The target is an arylsulfatase regulator, an Fe-S oxidoreductase from Gammaproteobacteria, and the chain used here may be just one domain of it.

Target sequence: MLLDDEWCAFLAEHHFLVGLSLDGPPEIHNQYRVTKGGRPTHKLVMRALTLLQKHHVDYNVLVCVNRTSAQQPLQVYDFLVMLPISRTCVFQ
Starting binder: SRRRIVRRMLRLASKAYDYFDIDELKDDPDYAPLLAAWRRVRRAASDDDPDGYPSERELLRALRDFLNAAFKVFDDGIYIHLRAQ

Modelled complex:
Amino acid sequence: MLLDDEWCAFLAEHHFLVGLSLDGPPEIHNQYRVTKGGRPTHKLVMRALTLLQKHHVDYNVLVCVNRTSAQQPLQVYDFLVMLPISRTCVFQ
Amino acid sequence: SRRRIVRRMLRLASKAYDYFDIDELKDDPDYAPLLAAWRRVRRAASDDDPDGYPSERELLRALRDFLNAAFKVFDDGIYIHLRAQ
Repeated sequence: MLLDDEWCAFLAEHHFLVGLSLDGPPEIHNQYRVTKGGRPTHKLVMRALTLLQKHHVDYNVLVCVNRTSAQQPLQVYDFLVMLPISRTCVFQ
Repeated sequence: SRRRIVRRMLRLASKAYDYFDIDELKDDPDYAPLLAAWRRVRRAASDDDPDGYPSERELLRALRDFLNAAFKVFDDGIYIHLRAQ
């Protein structure tokens, strides 16, 4: 993963805001959130979240609603409320 | 503290650049924008003018654009905003 401790320290110092695309638990997220090579991204985004928390970087979670997540709103909600304090969820 | 920011930017951007496997990426259509963003960071960092061009905010803006180009290729799902002051 490109994002690391040194990057996060710099982002925190200079007041950057990081957006994370995170649609819910892996089963929902990885259905459409894949790399250019078709690989799932849930693990990568969660690793980034852990680094952002560690360094107190401000972040927003960007949540896309799709057919799967619209059918399982409690599962998505339960996952999102487990996320750390200093974040904002933006639904699209 | 412009000089310190430039030094940090160069180290961090060079580390990100070394992360890239250029031989695998040269045919990727997102590679040209990534290289262009890298060149802008290098130019901004090399203009160590005491009169302050580019400004600190312009340097951070160039870095933001480079990181977003790099995340699009390597770490899709991460995006960076520079907060208004």

Everything said here about structure and binding comes from computation, not from measurement.

Round 1 made four mutations in the binder, M9I/L67K/I78D/I80A. With them, the binder is expected to bind much less tightly, so the starting design remained the reference. In that design, Ile78 and Ile80 sit on the first strand, Ile78 against the target's Leu3, Leu20, Leu44 and Ala48, and Ile80 against Leu11 and Phe16. Met9 and Leu67, on helices 1 and 4, touch Phe10 and Trp7. The variant could not be placed reliably, so its new contacts are unknown. A likely problem is the charge that I78D puts in a greasy pocket.

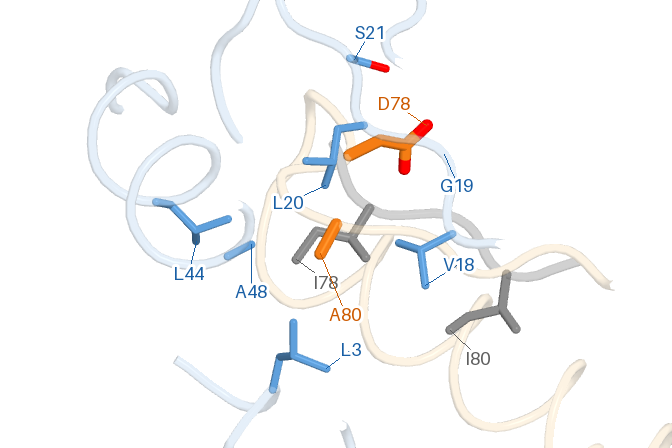
I78D and I80A laid onto the earlier design's pose, with old side chains gray, new ones orange, and target residues including Leu3, Leu20 and Ala48 blue. Throughout, dashed lines are the polar contacts of just the one model drawn; the text follows the consensus of the predictions, so the two can differ.

Round 2 tried L12Y/D76V/G77H/R83H in the binder — a combination predicted to weaken binding to the target. The reference stayed put. Leu12, in the middle of helix 1, nestles among the target's Glu6, Trp7 and Phe10, while Arg83, in the loop after the strand, forms a salt bridge with Asp58. Gly77 pairs backbone to backbone with Ser21, and Asp76 makes only marginal contact. The model gave no dependable placement here either, but histidine is usually a weaker positive charge than arginine, which may have cost the Asp58 pairing.

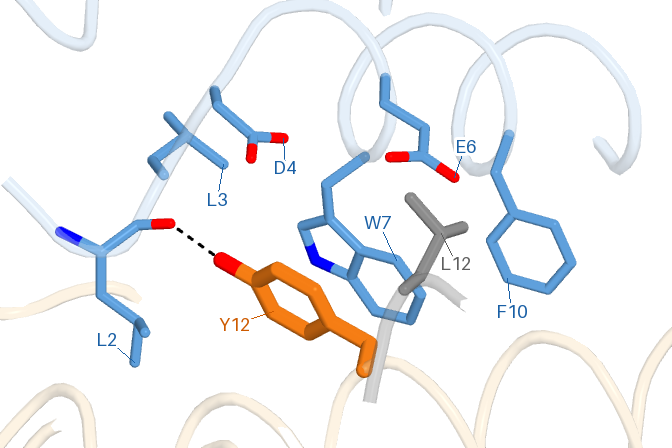
L12Y beside the target's Glu6, Trp7 and Phe10.

Round 3 changed A16I/Y19R/I80V. With these, binding comes out stronger than for the running best in the predictions, and all three were carried forward. On helix 1, Ala16 had touched only the target's Leu2, whereas Ile16 reaches Leu2 and Trp7. Arg19 keeps the Leu2 contact that Tyr19 had and adds a side-chain hydrogen bond to the backbone of Met1. Val80 holds on to Phe16 but gives up Leu11. The larger greasy side chain at 16 and the new polar contact at 19 probably helped, though the round can't separate them.

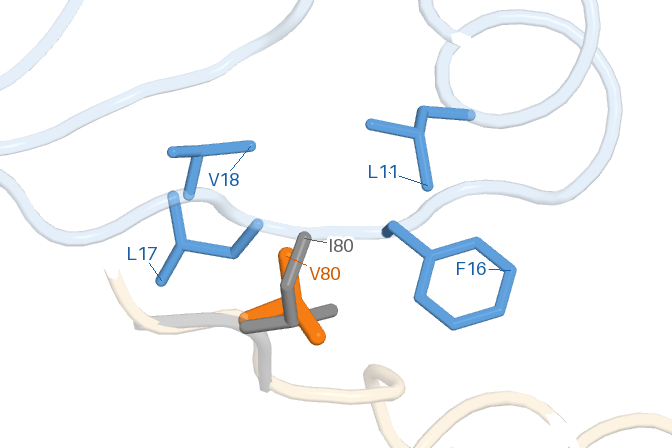
I80V near the target's Leu11 and Phe16.

Round 4 put R11L/D28E/L63E/F71L into that new reference. The way I see it, this set is a heavy loss for predicted binding, and it was dropped. Before the change, Arg11 paired with the target's Glu6 and Asp28 with Lys36, Leu63 lay against Trp7 and Phe10, and Phe71 covered Leu2 and Leu3. No reliable placement came back. L63E is a plausible culprit, since it sets a negative charge against two aromatic rings.

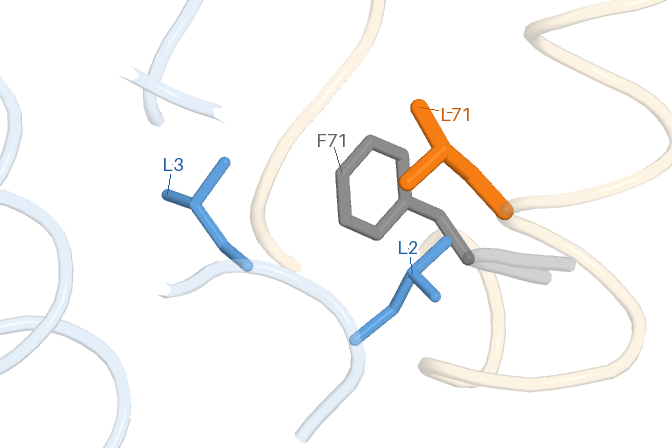
F71L at the target's Leu2 and Leu3.

Round 5 introduced I5L/G77N/Y79S/H81Y. Seemingly, this variant's predicted affinity for the target, compared with that of the running best, is higher, so it became the reference. Leu5 now rests on the target's Phe10 instead of His14. Asn77 keeps the backbone pairing with Ser21 and adds contact with Ser21 and Val45 plus a hydrogen bond to Thr41. Ser79 and Tyr81 retain their backbone pairings with Gly19 and Leu17, and Tyr81 still covers Leu17. The clearest new contacts are at 77, where a polar side chain replaced none at all, but the four mutations arrived together.

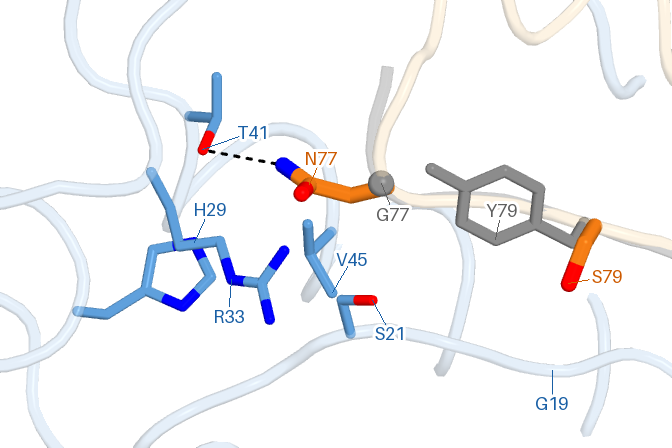
G77N and Y79S by the target's Gly19, Ser21, Thr41 and Val45.

Round 6 tested I16M/D30S/L60M/R83I. I'd call this combination a clear loser for binding the target, as modelled; the reference did not change. Met16 kept both of its target contacts, Leu2 and Trp7. Ser30 kept a hydrogen bond to Lys36 but not the salt bridge Asp30 had made. On helix 4, Leu60 had filled the space between Phe10, His14 and Phe16, and Met60 only grazes Phe16. Ile83 still touched His15 and Leu17, yet the charge pairing with Asp58 was gone. Losing two salt bridges may explain part of the drop.

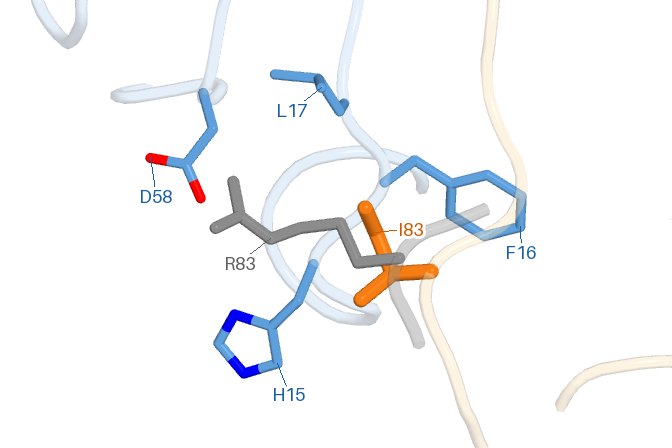
R83I near the target's His15, Leu17 and Asp58.

Round 7 made L60A/L67R/S79E. With these mutations, the binder is expected to bind far less tightly, and they were not kept. Ala60 lost the target altogether, and Arg67 traded Leu67's contact with Trp7 for a faint one with Phe16. Glu79 still paired through its backbone with Gly19. The whole binder shifted on the target, and Arg8 lost its salt bridge with Glu13. Alanine is probably too small to fill leucine's place at 60.

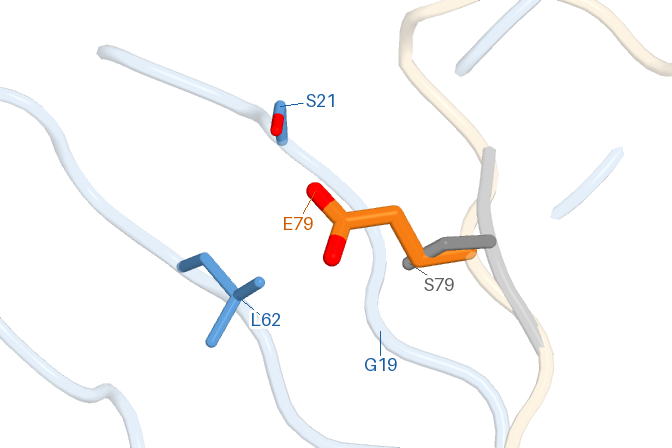
S79E beside the target's Gly19 and Ser21.

Round 8 brought L12I/I16A/L67V/F71V in the binder — predicted to weaken binding to the target severely. The reference held. Ile12 stayed on Trp7 and Phe10 but lost Glu6 and a backbone hydrogen bond to Trp7. Ala16 hardly met Leu2, and Val71 no longer held Leu2 or Leu3. Val67 kept its contact with Trp7. The common thread may be lost greasy surface, with smaller side chains at three of the four positions.

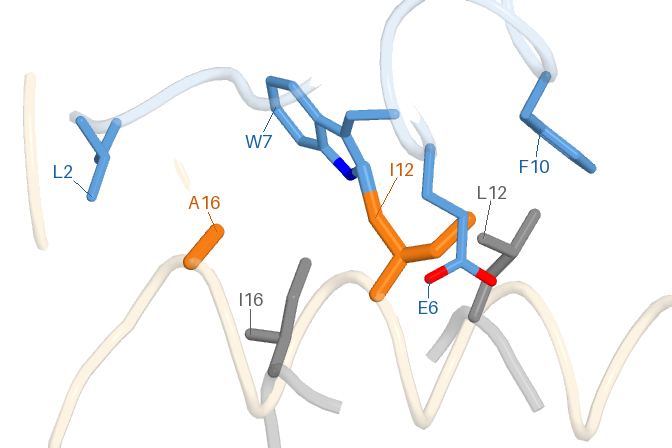
L12I and I16A against the target's Leu2, Glu6, Trp7 and Phe10.

Round 9 tried L63N/R64A/F71Q/D75G. With them, binding comes out much weaker than for the running best, according to the model, so none was adopted. Asn63 kept Trp7 but not Phe10, and Gln71 kept Leu2 but not Leu3. Gly75, in the loop before the strand, has no side chain to make the hydrogen bond that Asp75 had offered the backbone of Leu2. Ala64 did gain contact with Phe16. Polar side chains in greasy spots probably outweighed that.

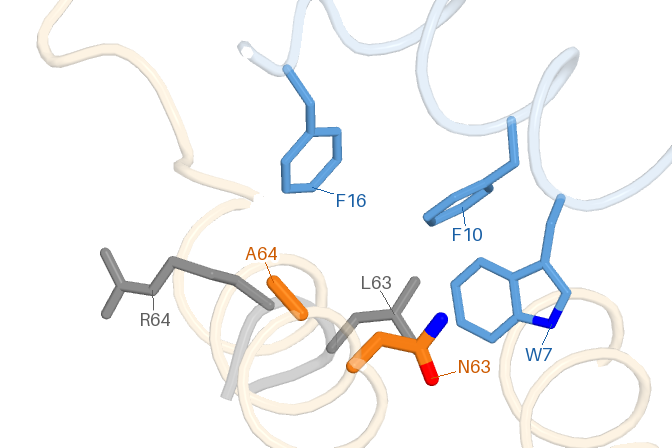
L63N and R64A near the target's Trp7, Phe10 and Phe16.

Round 10 combined I16Y/R64F/A70V. The way I see it, this is a large loss for predicted binding, and the reference was retained. Tyr16 held Leu2 and Trp7 and even added a hydrogen bond to Trp7, while Phe64 settled on Phe16. Val70 stayed at the edge of Leu2, as Ala70 had. Arg19 lost its hydrogen bond to the backbone of Met1. These contacts don't account for so big a drop.

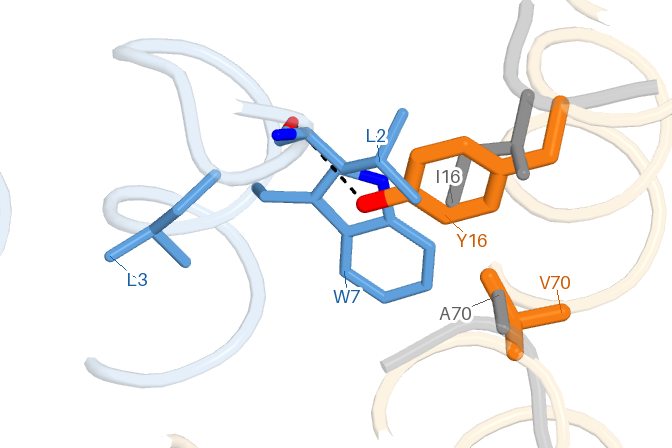
I16Y and A70V around the target's Leu2, Leu3 and Trp7.

Round 11 made K15E/L60I/F71T/F74L. Seemingly, this variant's predicted affinity for the target, compared with that of the running best, is far lower, so it was set aside. Lys15 on helix 1 forms salt bridges with the target's Asp4 and Glu6, and Phe74 lies on Leu2 at the end of helix 4. The variant had no trustworthy placement. Reversing the charge at 15, which would face two acids, is a likely cause.

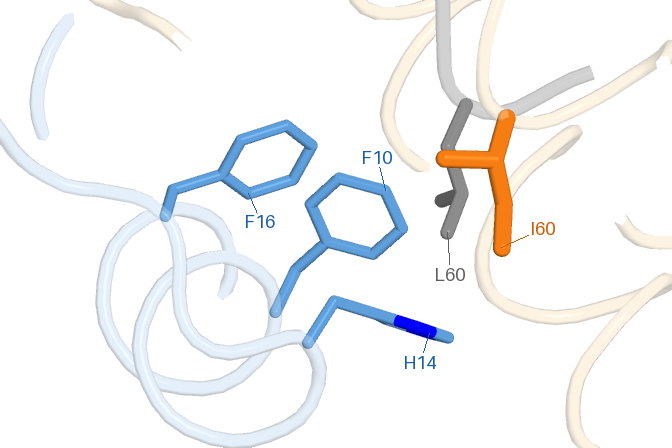
L60I by the target's Phe10, His14 and Phe16.

Round 12 tried F71I/N77R/Y81H. I'd call this set a loser for binding the target, by prediction, and the reference stayed as it was. Ile71 barely met Leu2. Arg77 found Thr41, Val45 and the backbone of Val34, but came close to the target's Arg33, a like charge. His81 kept everything Tyr81 had done with Leu17. Repulsion at 77 may have offset its new contacts.

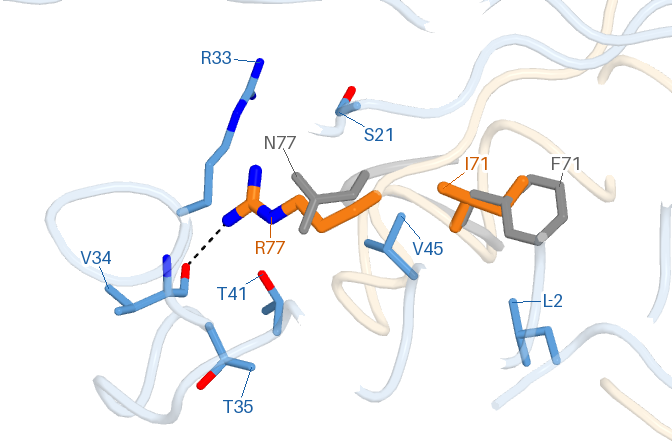
N77R and F71I, with the target's Leu2, Arg33, Thr41 and Val45.

Round 13 put in I16L/A69L/N77G/Y81H. With these, the binder is expected to bind less tightly, and they were discarded. Leu16 matched Ile16's contacts with Leu2 and Trp7, His81 again matched Tyr81's, and position 69 met no target residue before or after. Gly77 kept only the backbone pairing with Ser21, losing Val45 and Thr41. That missing side chain is the plainest loss.

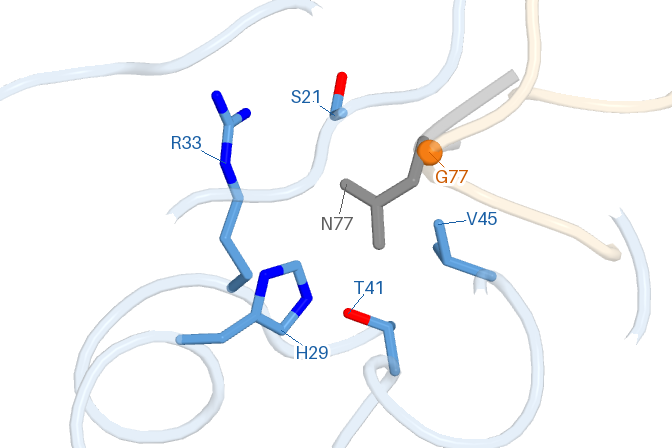
N77G near the target's Ser21, Thr41 and Val45.

Round 14 tested R8Y/L63Q/A70V/R83M in the binder — predicted to weaken binding to the target greatly. Nothing was carried forward. Tyr8 gave up Phe10 and the salt bridge with Glu13, and Gln63 lost Trp7 and Phe10. Met83 spread over His15, Phe16, Leu17 and Asp58 and gained a backbone pairing with His15, but had no charge to offer Asp58. Two lost salt bridges probably hurt.

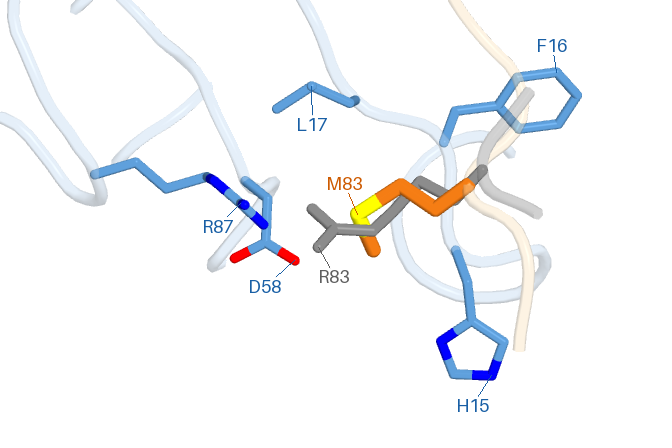
R83M beside the target's His15, Leu17 and Asp58.

Round 15 made R19P/R64Q/L67S/D75V. With them, binding comes out far weaker than for the running best, as computed, leaving the reference in place. Pro19 lost Leu2 and the hydrogen bond to Met1's backbone. Ser67 hardly touched Trp7, Gln64 was as marginal as Arg64, and Val75 swapped a hydrogen bond at Leu2 for greasy contact. Proline also tends to disrupt helices, a further possible cost.

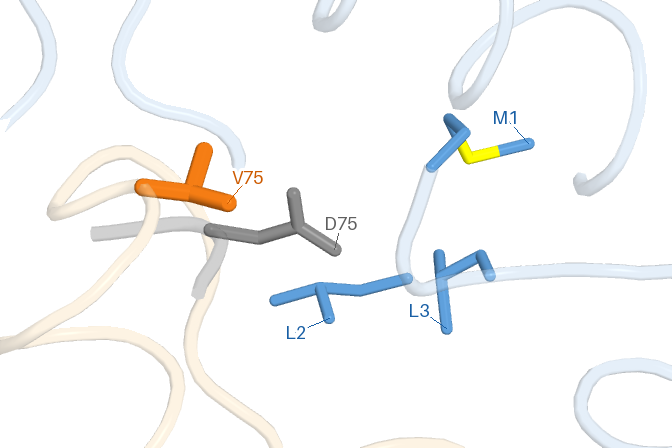
D75V at the target's Met1, Leu2 and Leu3.

Round 16 combined L5F/R8K/L63G. The way I see it, this is a non-event for predicted binding, and the reference was kept. Phe5 covered Phe10, His14 and Phe16, more than Leu5 had. Lys8 preserved both Phe10 and the salt bridge with Glu13. Gly63 lost its target contacts. The broader aromatic surface at 5 may have made up for the gap at 63.

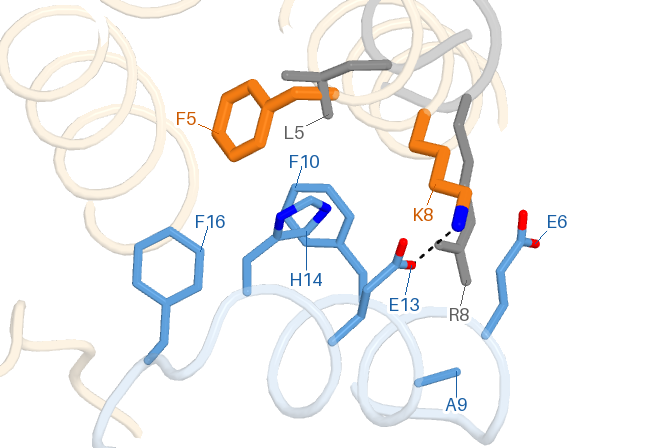
R8K and L5F near the target's Phe10, Glu13, His14 and Phe16.

Round 17 tried L12F/L60I/S79V/L82V. Seemingly, this variant's predicted affinity for the target, compared with that of the running best, is lower, so it was not adopted. Phe12 kept Glu6, Trp7 and Phe10 but lost the backbone hydrogen bond to Trp7. Val79 added contact with Gly19, and Val82 stayed on Phe16. Ile60 had no lasting contact, so the different shape of its side chain may suit that spot poorly.

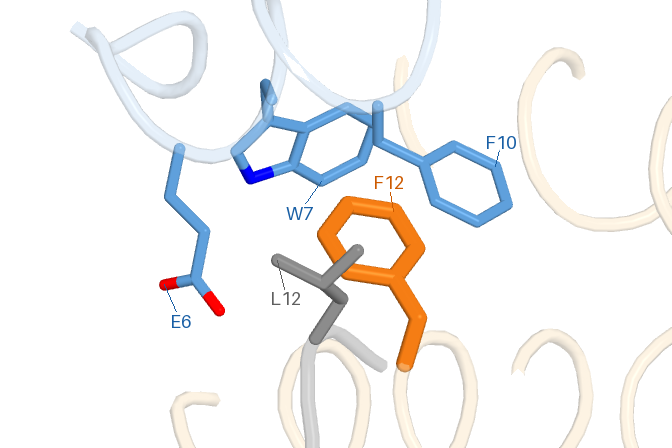
L12F against the target's Glu6, Trp7 and Phe10.

The best design overall is therefore the one from round 5, carrying A16I/Y19R/I80V and I5L/G77N/Y79S/H81Y. It is predicted to bind far better than the starting binder.

Best design: SRRRLVRRMLRLASKIYDRFDIDELKDDPDYAPLLAAWRRVRRAASDDDPDGYPSERELLRALRDFLNAAFKVFDDNISVYLRAQ

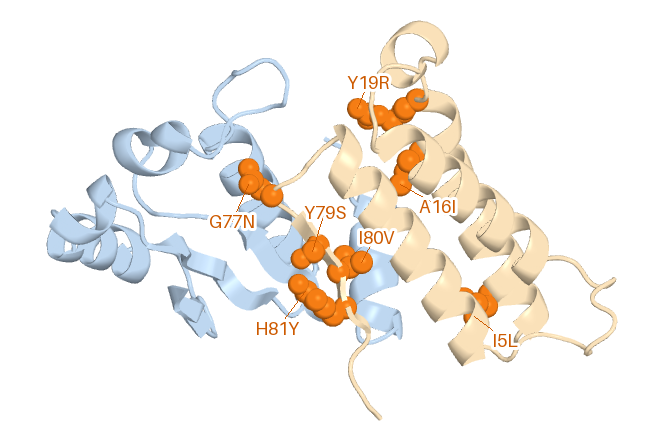
The whole final complex, with the target pale blue, the binder pale orange, and side chains that differ from the start shown as orange spheres.

What the predictions favor is a greasy core framed by charges. Helices 1 and 4 supply the core, with Leu12, Ile16, Leu60, Leu67 and Phe71 set against the target's Leu2, Trp7, Phe10 and their neighbors. Every replacement tried at 12, 60, 67 and 71 came in a losing set, as did every swap away from Ile16, so those side chains are worth keeping, although none was tested alone. Position 63 is less clear: polar replacements sat in losing sets, yet glycine was tolerated alongside L5F/R8K.

Around that core, the target's acids want positive partners: Lys15 for Asp4 and Glu6, Arg8 or Lys8 for Glu13, and Arg83 for Asp58. Its Lys36 wants acids, met by Asp28 and Asp30. Asn77 suits the strand's edge better than glycine or arginine in the sets tried, while Ser79 and Tyr81 accompany useful backbone pairing. Avoid charge in the greasy core, acids facing Asp4 and Glu6, and small side chains where leucine fills space at 60.